Client: The target is a Thermotogota ribosome-associated heat shock protein implicated in 50S subunit recycling.

Target sequence: MRLDKFLKTNRIIKRRTVAQEVAKAGLVKKDGRILKPSYEVKPGDILEVSYGRRTLKILVTDDMKYQILEERFRGDEDEESN

Starting antibody Fv, with heavy (HC) and light (LC) chains each numbered sequentially: VH: QVQLQESGPGLVKPSETLSLTCTVSGGSISSSSYSWGWIRQPPGKGLEWIGSIFYSGSAYYNPSLKSRVTISVDTSKNQFSLKMNSMTAADTAVYYCARGGPLGGSSGGWRSSNAFAYWGQGTLVTVSS VL: QSALTQPPSVSGAPGQRVAISCTGSSANIGKNSYVHWYQQLPRTAPKLLIYGNSNRPSGVPDRFSGSQSGTSASLVITGLQPEDEADYFCQSFDYSKVRLVFGTGTKVTVL

This is the structural model for those sequences.
Amino acid sequence: MRLDKFLKTNRIIKRRTVAQEVAKAGLVKKDGRILKPSYEVKPGDILEVSYGRRTLKILVTDDMKYQILEERFRGDEDEESN
Amino acid sequence: QVQLQESGPGLVKPSETLSLTCTVSGGSISSSSYSWGWIRQPPGKGLEWIGSIFYSGSAYYNPSLKSRVTISVDTSKNQFSLKMNSMTAADTAVYYCARGGPLGGSSGGWRSSNAFAYWGQGTLVTVSS
Amino acid sequence: QSALTQPPSVSGAPGQRVAISCTGSSANIGKNSYVHWYQQLPRTAPKLLIYGNSNRPSGVPDRFSGSQSGTSASLVITGLQPEDEADYFCQSFDYSKVRLVFGTGTKVTVL
Repeated sequence: MRLDKFLKTNRIIKRRTVAQEVAKAGLVKKDGRILKPSYEVKPGDILEVSYGRRTLKILVTDDMKYQILEERFRGDEDEESN
Repeated sequence: QVQLQESGPGLVKPSETLSLTCTVSGGSISSSSYSWGWIRQPPGKGLEWIGSIFYSGSAYYNPSLKSRVTISVDTSKNQFSLKMNSMTAADTAVYYCARGGPLGGSSGGWRSSNAFAYWGQGTLVTVSS
Repeated sequence: QSALTQPPSVSGAPGQRVAISCTGSSANIGKNSYVHWYQQLPRTAPKLLIYGNSNRPSGVPDRFSGSQSGTSASLVITGLQPEDEADYFCQSFDYSKVRLVFGTGTKVTVL
């Protein structure tokens, strides 16, 4: 499954075209490396997705869903002053 | 209230397979938010994470051990297990099972399954001919 | 194989302050990962002491505190007690190596 489709199908990013732009912007990583929108997602992949106020680190499961390893929302009190 | 207990052999011969089981009591393994981990500690040394599993059966492993480790879960027995092939003397350690997460505050804007608040007592596994 | 560096030992007299550093990299400490701390008394399992950089679980005294800055974290013990003599380990997730990592460990000795 393509990365952009995976992100959309799992409702991590609502629109597929936005998922493509987020990946192109270098905001989706595996093993510290930036992934292209066309990357073939595999079960066992550990992905970092930064989108909006959310940083999400996930384990891809055998059914092409995910489990959350770590999640952070940037809130008002946690927001960088800049 | 949640308690974890390791069980399995204390002695393993070189090249053989280690099998350990962690029995969970006072709580259910069938929660989507917890991770279930195996961590080891050679005598007098530091801690090394082996791997973790979610109740769904999805697991992830320390890359240095991944080729010879399998972690599995049996929700009907409220247990998870470690199998480690090709044991050597360097694998002599105390083996712990532990429950990770979910820790973090919803109001704090974060959560993690990677912090282990509950540990078994540990079991020493010696690899000796 | 550990990616998090701690001093091998620190010591202090009862009532004093000690600090334990935990040094990592941008892959495992900083805005992309949280640091947790464990206390290990002799011949016992580790006990979670601090989670998410600075949070204390119920039952952990407020003389234990944690912080994170840059690619380093710190555990501070104020009002040092004889029962604080233990090994202390930091822990985070290394996203470039895709593994949970523990620090090298620090023995705290109470003089």

Consultant: All structures and binding effects here are a prediction model's presumably reasonable guesses, not measurements.

Client: The first variant has LC K31F, S33P and V98D. Lys31 grazes target Arg72, Ser33 grazes target Lys57 and Glu70, and Val98 rests against target Asp31 and Ile46. What happens?

Consultant: It is predicted to bind far worse, with no reliable pose. Aspartate near target Asp31 may be repelled, though proline could also distort the loop.

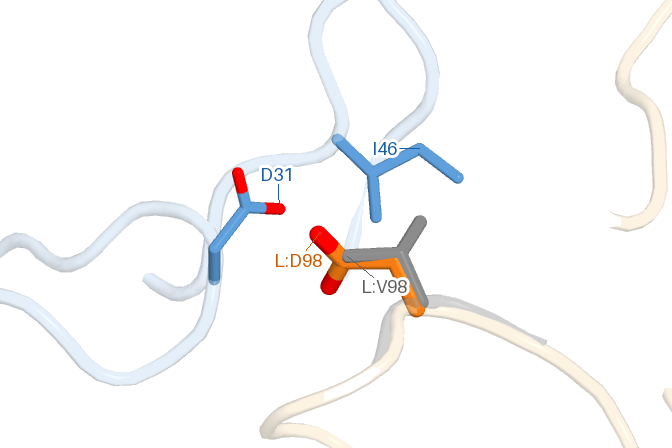
LC V98D overlaid on the earlier pose near target Asp31 and Ile46, with the old side chain gray, the new orange and the target blue. Each close-up shows one of several predicted models, with close polar atoms joined by dashes; only those that persist from model to model count as bonds in the text.

Client: What about HC N114L with LC N32R and Y34V? Asn114 brushes target Leu69, Asn32's backbone hydrogen-bonds to target Lys57, and Tyr34 contacts target Glu70 and Arg72.

Consultant: Predicted affinity increases, making this the incumbent. Leu114 nestles against target Leu69, while Val34 retains only the Arg72 contact. LC Arg32 keeps the backbone bond and forms a salt bridge with target Glu48, despite target Lys29 nearby. The added hydrophobic contact and charge pairing may both help.

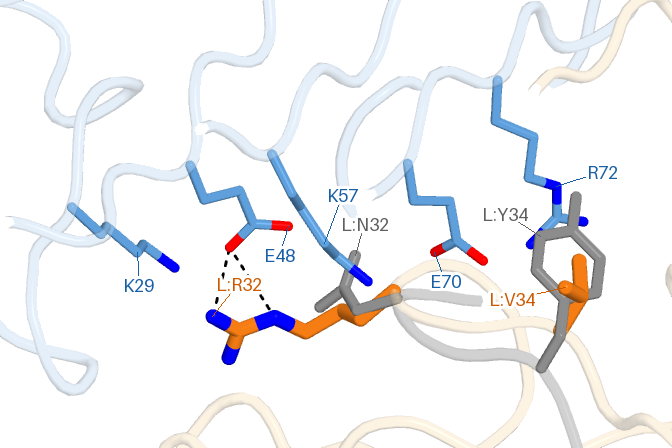
LC N32R and Y34V near target Glu48, Lys57 and Arg72.

Client: And HC A59M with LC Y95H? Ala59 skims target Leu59; Tyr95 lies against target Glu48 and Lys57.

Consultant: This greatly underperforms in silico, without a credible pose. Histidine may cover less surface than tyrosine, or methionine may crowd the interface.

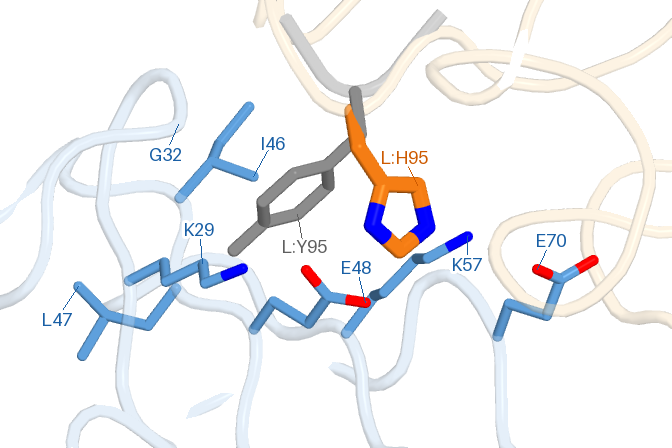
LC Y95H overlaid on the earlier pose near target Glu48 and Lys57.

Client: Next come HC W110F, LC V34R and LC V98K. Trp110 hydrogen-bonds to target Glu70. It and Val34 contact target Arg72, while Val98 meets target Asp31 and Ile46.

Consultant: The predicted effect is strongly negative. Without a dependable pose, no contacts explain why, and no single replacement can be blamed.

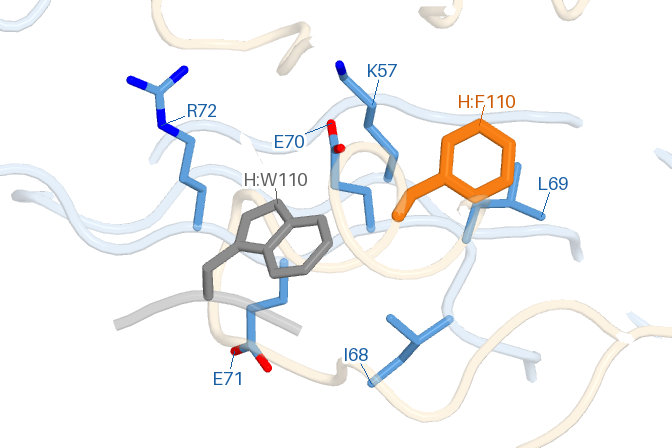
HC W110F overlaid on the earlier pose near target Glu70 and Arg72.

Client: How about HC S58T with LC R32Y and Y95L? Ser58 contacts target Thr61, Arg32 bonds to target Glu48 and Lys57, and Tyr95 leans on both.

Consultant: This is a much poorer predicted binder, and its placement is uncertain. Losing Tyr95's ring is one plausible cause.

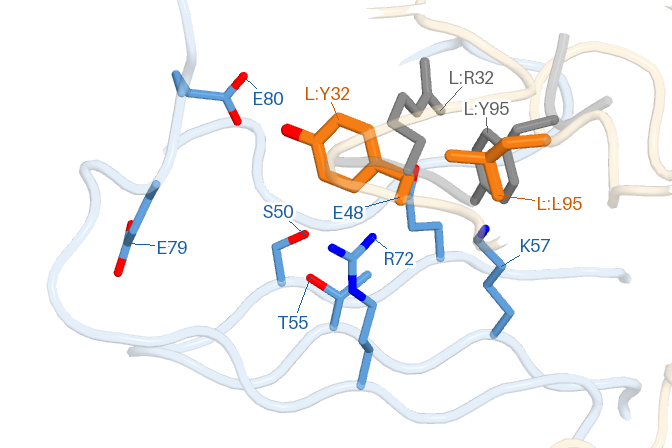
LC Y95L and R32Y overlaid on the earlier pose near target Glu48 and Lys57.

Client: Suppose HC W110F accompanies HC S113V? Trp110 still engages target Glu70 and Arg72; Ser113 hydrogen-bonds to the backbone of target Ile68 and Leu69.

Consultant: The pair outperforms in silico and becomes the incumbent. Phe110 rests against target Glu70. Val113 keeps the backbone bond to target Leu69 and adds nonpolar contact there, perhaps outweighing the lost hydrogen bonds. Valine also suits strand-like backbones.

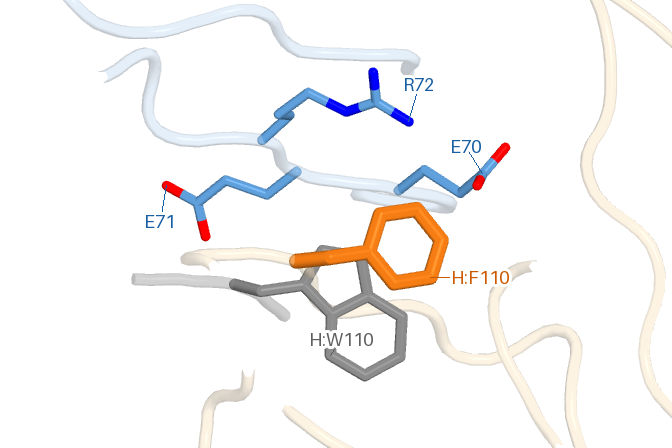
HC W110F beside target Glu70, Glu71 and Arg72.

Client: Then HC V113I, HC L114I and LC S33H? Both HC residues contact target Leu69; Ser33 grazes target Lys57.

Consultant: Predicted affinity decreases sharply, and no convincing pose emerges. The fit around target Leu69 may be tight, although histidine could be responsible instead.

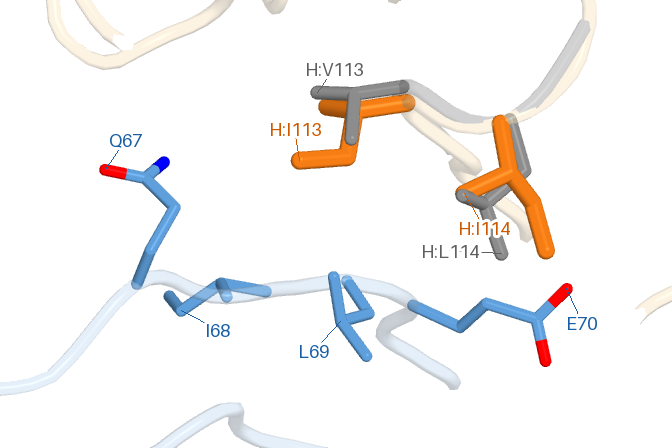
HC V113I and L114I near target Leu69.

Client: Consider HC S58D and L114F with LC R32K and Y95M. Ser58 brushes target Thr61 and Gln67, and Leu114 contacts target Leu69. Arg32 now pairs with target Asp31 and still bonds to Lys57. Tyr95 contacts target Ile46 and Lys57 and hydrogen-bonds to Glu70.

Consultant: The variant is predicted to bind much worse, lacking a reliable pose. Methionine cannot supply Tyr95's ring or hydroxyl, which may matter, but the other replacements cloud the cause.

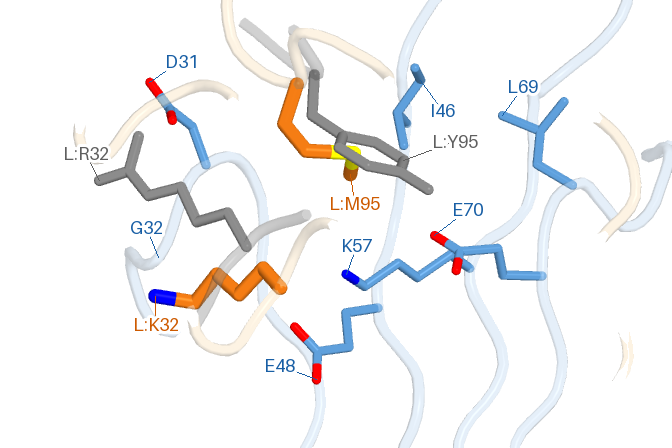
LC Y95M and R32K overlaid on the earlier pose near target Asp31, Lys57 and Glu70.

Client: What of HC G108W, R111Y and V113Y? Gly108 skims target Phe73. Arg111 and Val113 pair backbones with target Glu71 and Leu69 respectively, and Arg111 also forms a salt bridge with Glu71.

Consultant: The predicted effect is heavily negative, with no trustworthy pose. Three bulky rings may prevent CDR-H3 from lying along the target's strand.

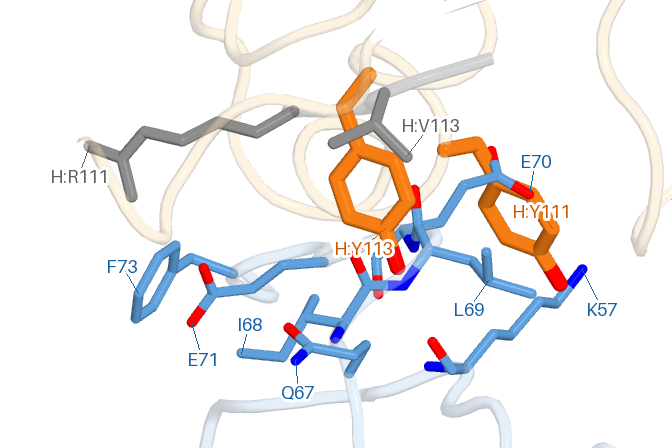
HC V113Y and R111Y overlaid on the earlier pose near target Leu69 and Glu71.

Client: And HC G109Y, HC R111F and LC S96D? Gly109 pairs backbones with target Phe73, Arg111 holds target Glu71, and Ser96 grazes target Asp31.

Consultant: It underperforms badly in silico. Tyr109 contacts target Glu71 and Phe73 but loses the backbone bond. Phe111 keeps its own and meets target Ile68 and Glu70, but gives up the salt bridge. Asp96 stays near target Asp31, and LC Tyr95 loses its bond to target Glu70. Added packing apparently cannot replace these polar links.

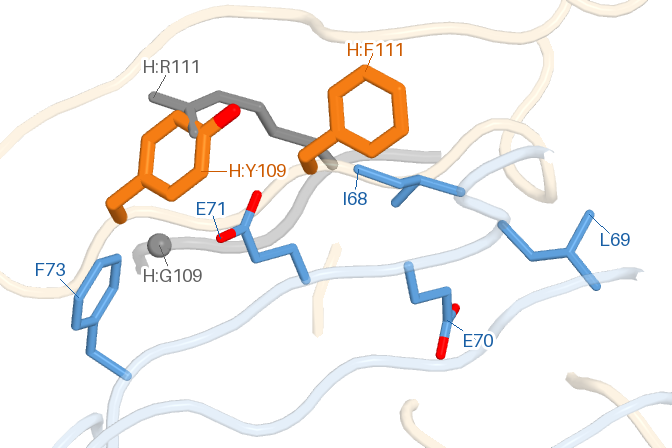
HC R111F and G109Y near target Ile68, Glu71 and Phe73.

Client: What follows from HC S32T with LC Y95K? Ser32 brushes target Gln67; Tyr95 engages target Ile46, Lys57 and Glu70.

Consultant: A far poorer predicted binder results, with no settled pose. Every variant replacing Tyr95 has fallen sharply, suggesting its ring matters, though it never changes alone.

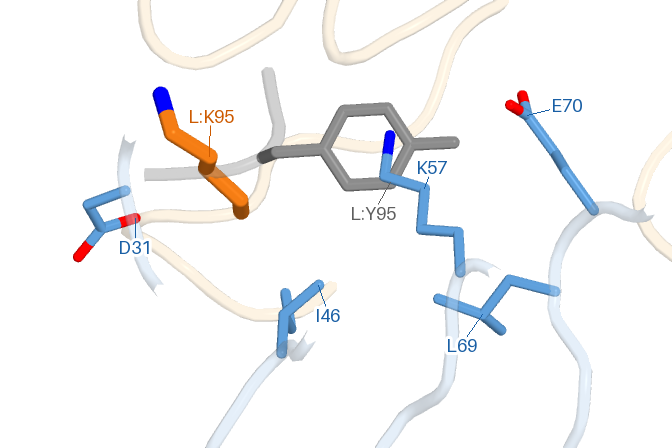
LC Y95K near target Ile46, Lys57 and Glu70.

Client: Now take HC S58T and Y60L with LC N28L and V98K. Ser58 skims target Thr61 and Gln67, Tyr60 contacts target Leu59 and Leu69, Asn28 has no lasting contact, and Val98 meets target Ile46.

Consultant: This is predicted to bind better and becomes the incumbent. Thr58 settles against target Thr61, Leu60 keeps only Leu59, and Leu28 remains uninvolved. HC Ser32 gains a backbone bond to target Gln67. LC Lys98 contacts target Ile46 and hydrogen-bonds to Gly44's backbone, plausibly using both its hydrocarbon stem and charged tip. Its earlier poor showing suggests that context matters.

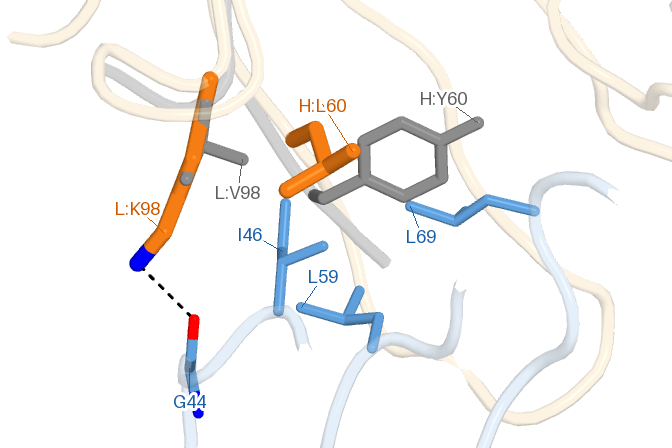
LC V98K and HC Y60L near target Gly44, Ile46 and Leu59.

Client: What about HC L114N, HC A115V and LC V34R? Leu114 now only grazes target Leu69, Ala115 has no persistent contact, and Val34 brushes target Glu70 and Arg72.

Consultant: The predicted effect is positive, giving a new incumbent. Neither HC replacement holds a contact, and Arg34 approaches like-charged target Arg72, so direct contacts don't explain it. A shift in pose may: HC Arg111 gains packing against target Glu71, LC Tyr95 against target Leu69, and LC Lys98 against target Gly44.

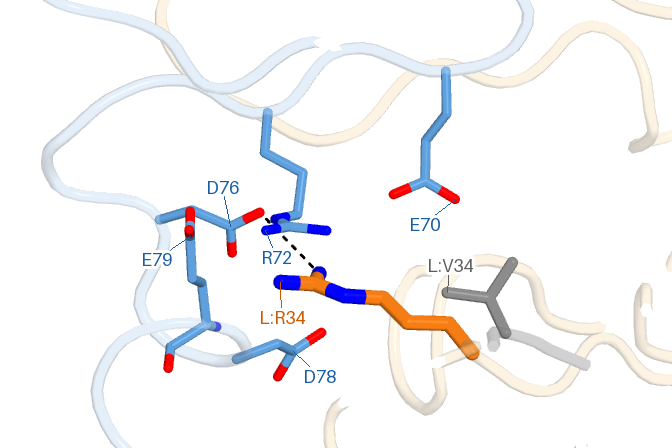
LC V34R near target Glu70, Arg72 and Asp76.

Client: And HC G104A, G108T and R111K? Gly104's backbone bonds to target Glu71, Gly108 skims target Phe73, and Arg111 both lies against Glu71 and pairs backbones with it.

Consultant: Predicted affinity is essentially unchanged, so the incumbent stays. Ala104 and Thr108 make no stable contacts, and HC Leu103 leaves target Ile68. Lys111 preserves the backbone pairing and positive charge, which may suffice.

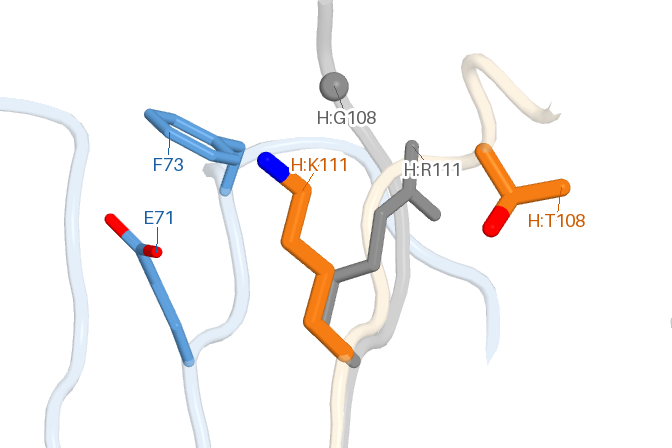
HC R111K and G108T near target Glu71 and Phe73.

Client: How do HC G105N, LC R32F and LC S96G fare? Gly105 brushes target Glu71 and Phe73, Arg32's backbone bonds to target Lys57, and Ser96 grazes target Asp31.

Consultant: The predicted effect is neutral, and the incumbent remains. Asn105 loses contact, while Gly96 still skims target Asp31. Phe32 meets target Gly32 and keeps the backbone bond, suggesting arginine is dispensable in this pose.

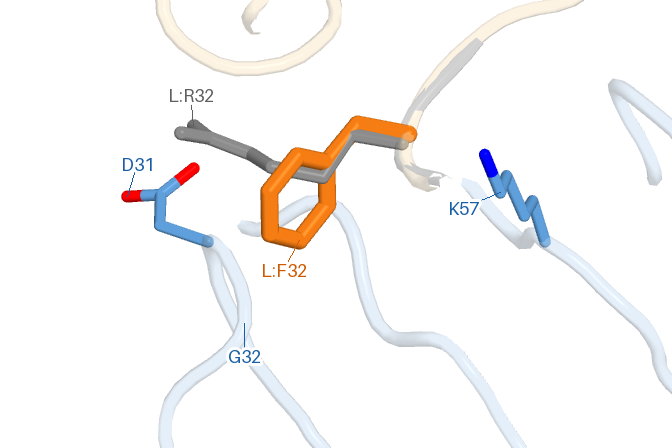
LC R32F near target Asp31, Gly32 and Lys57.

Client: Which design is best overall?

Consultant: The incumbent, which is predicted to bind far better than the start. It carries HC S58T, Y60L, W110F, S113V and A115V, plus LC N28L, N32R, Y34R and V98K.

Its sequence: VH: QVQLQESGPGLVKPSETLSLTCTVSGGSISSSSYSWGWIRQPPGKGLEWIGSIFYSGTALYNPSLKSRVTISVDTSKNQFSLKMNSMTAADTAVYYCARGGPLGGSSGGFRSVNVFAYWGQGTLVTVSS VL: QSALTQPPSVSGAPGQRVAISCTGSSALIGKRSRVHWYQQLPRTAPKLLIYGNSNRPSGVPDRFSGSQSGTSASLVITGLQPEDEADYFCQSFDYSKKRLVFGTGTKVTVL

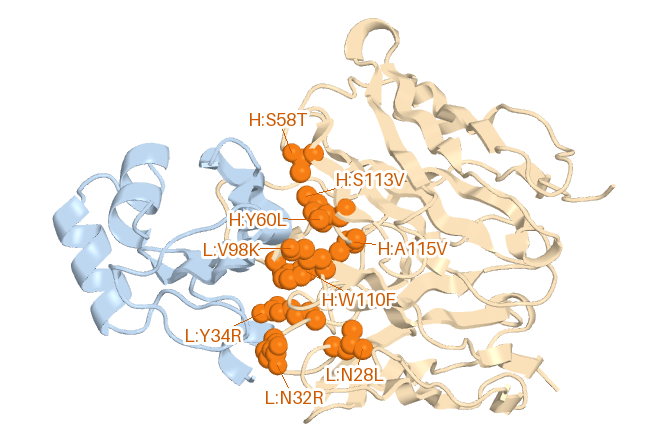
The final complex, with the target pale blue, the binder pale orange and side chains differing from the start as orange spheres.

Client: What does this target want from a binder?

Consultant: The predictions favor CDR-H3 pairing backbones with target Phe73, Glu71 and Leu69, through glycine at HC 109, a positive residue at 111 and compact, hydrophobic valine at 113. HC Phe110 rests on target Glu70, while HC Phe54, Thr58 and Leu60 cover target Leu69, Thr61 and Leu59.

On LC, they favor tyrosine at 95, spanning target Ile46, Lys57, Leu69 and Glu70, lysine at 98 reaching target Gly44, and a backbone bond from 32 to target Lys57. They disfavor replacing LC Tyr95, aromatic bulk at HC 108, 109, 111 or 113, and aspartate near target Asp31. Since replacements always come in groups, each preference remains an inference.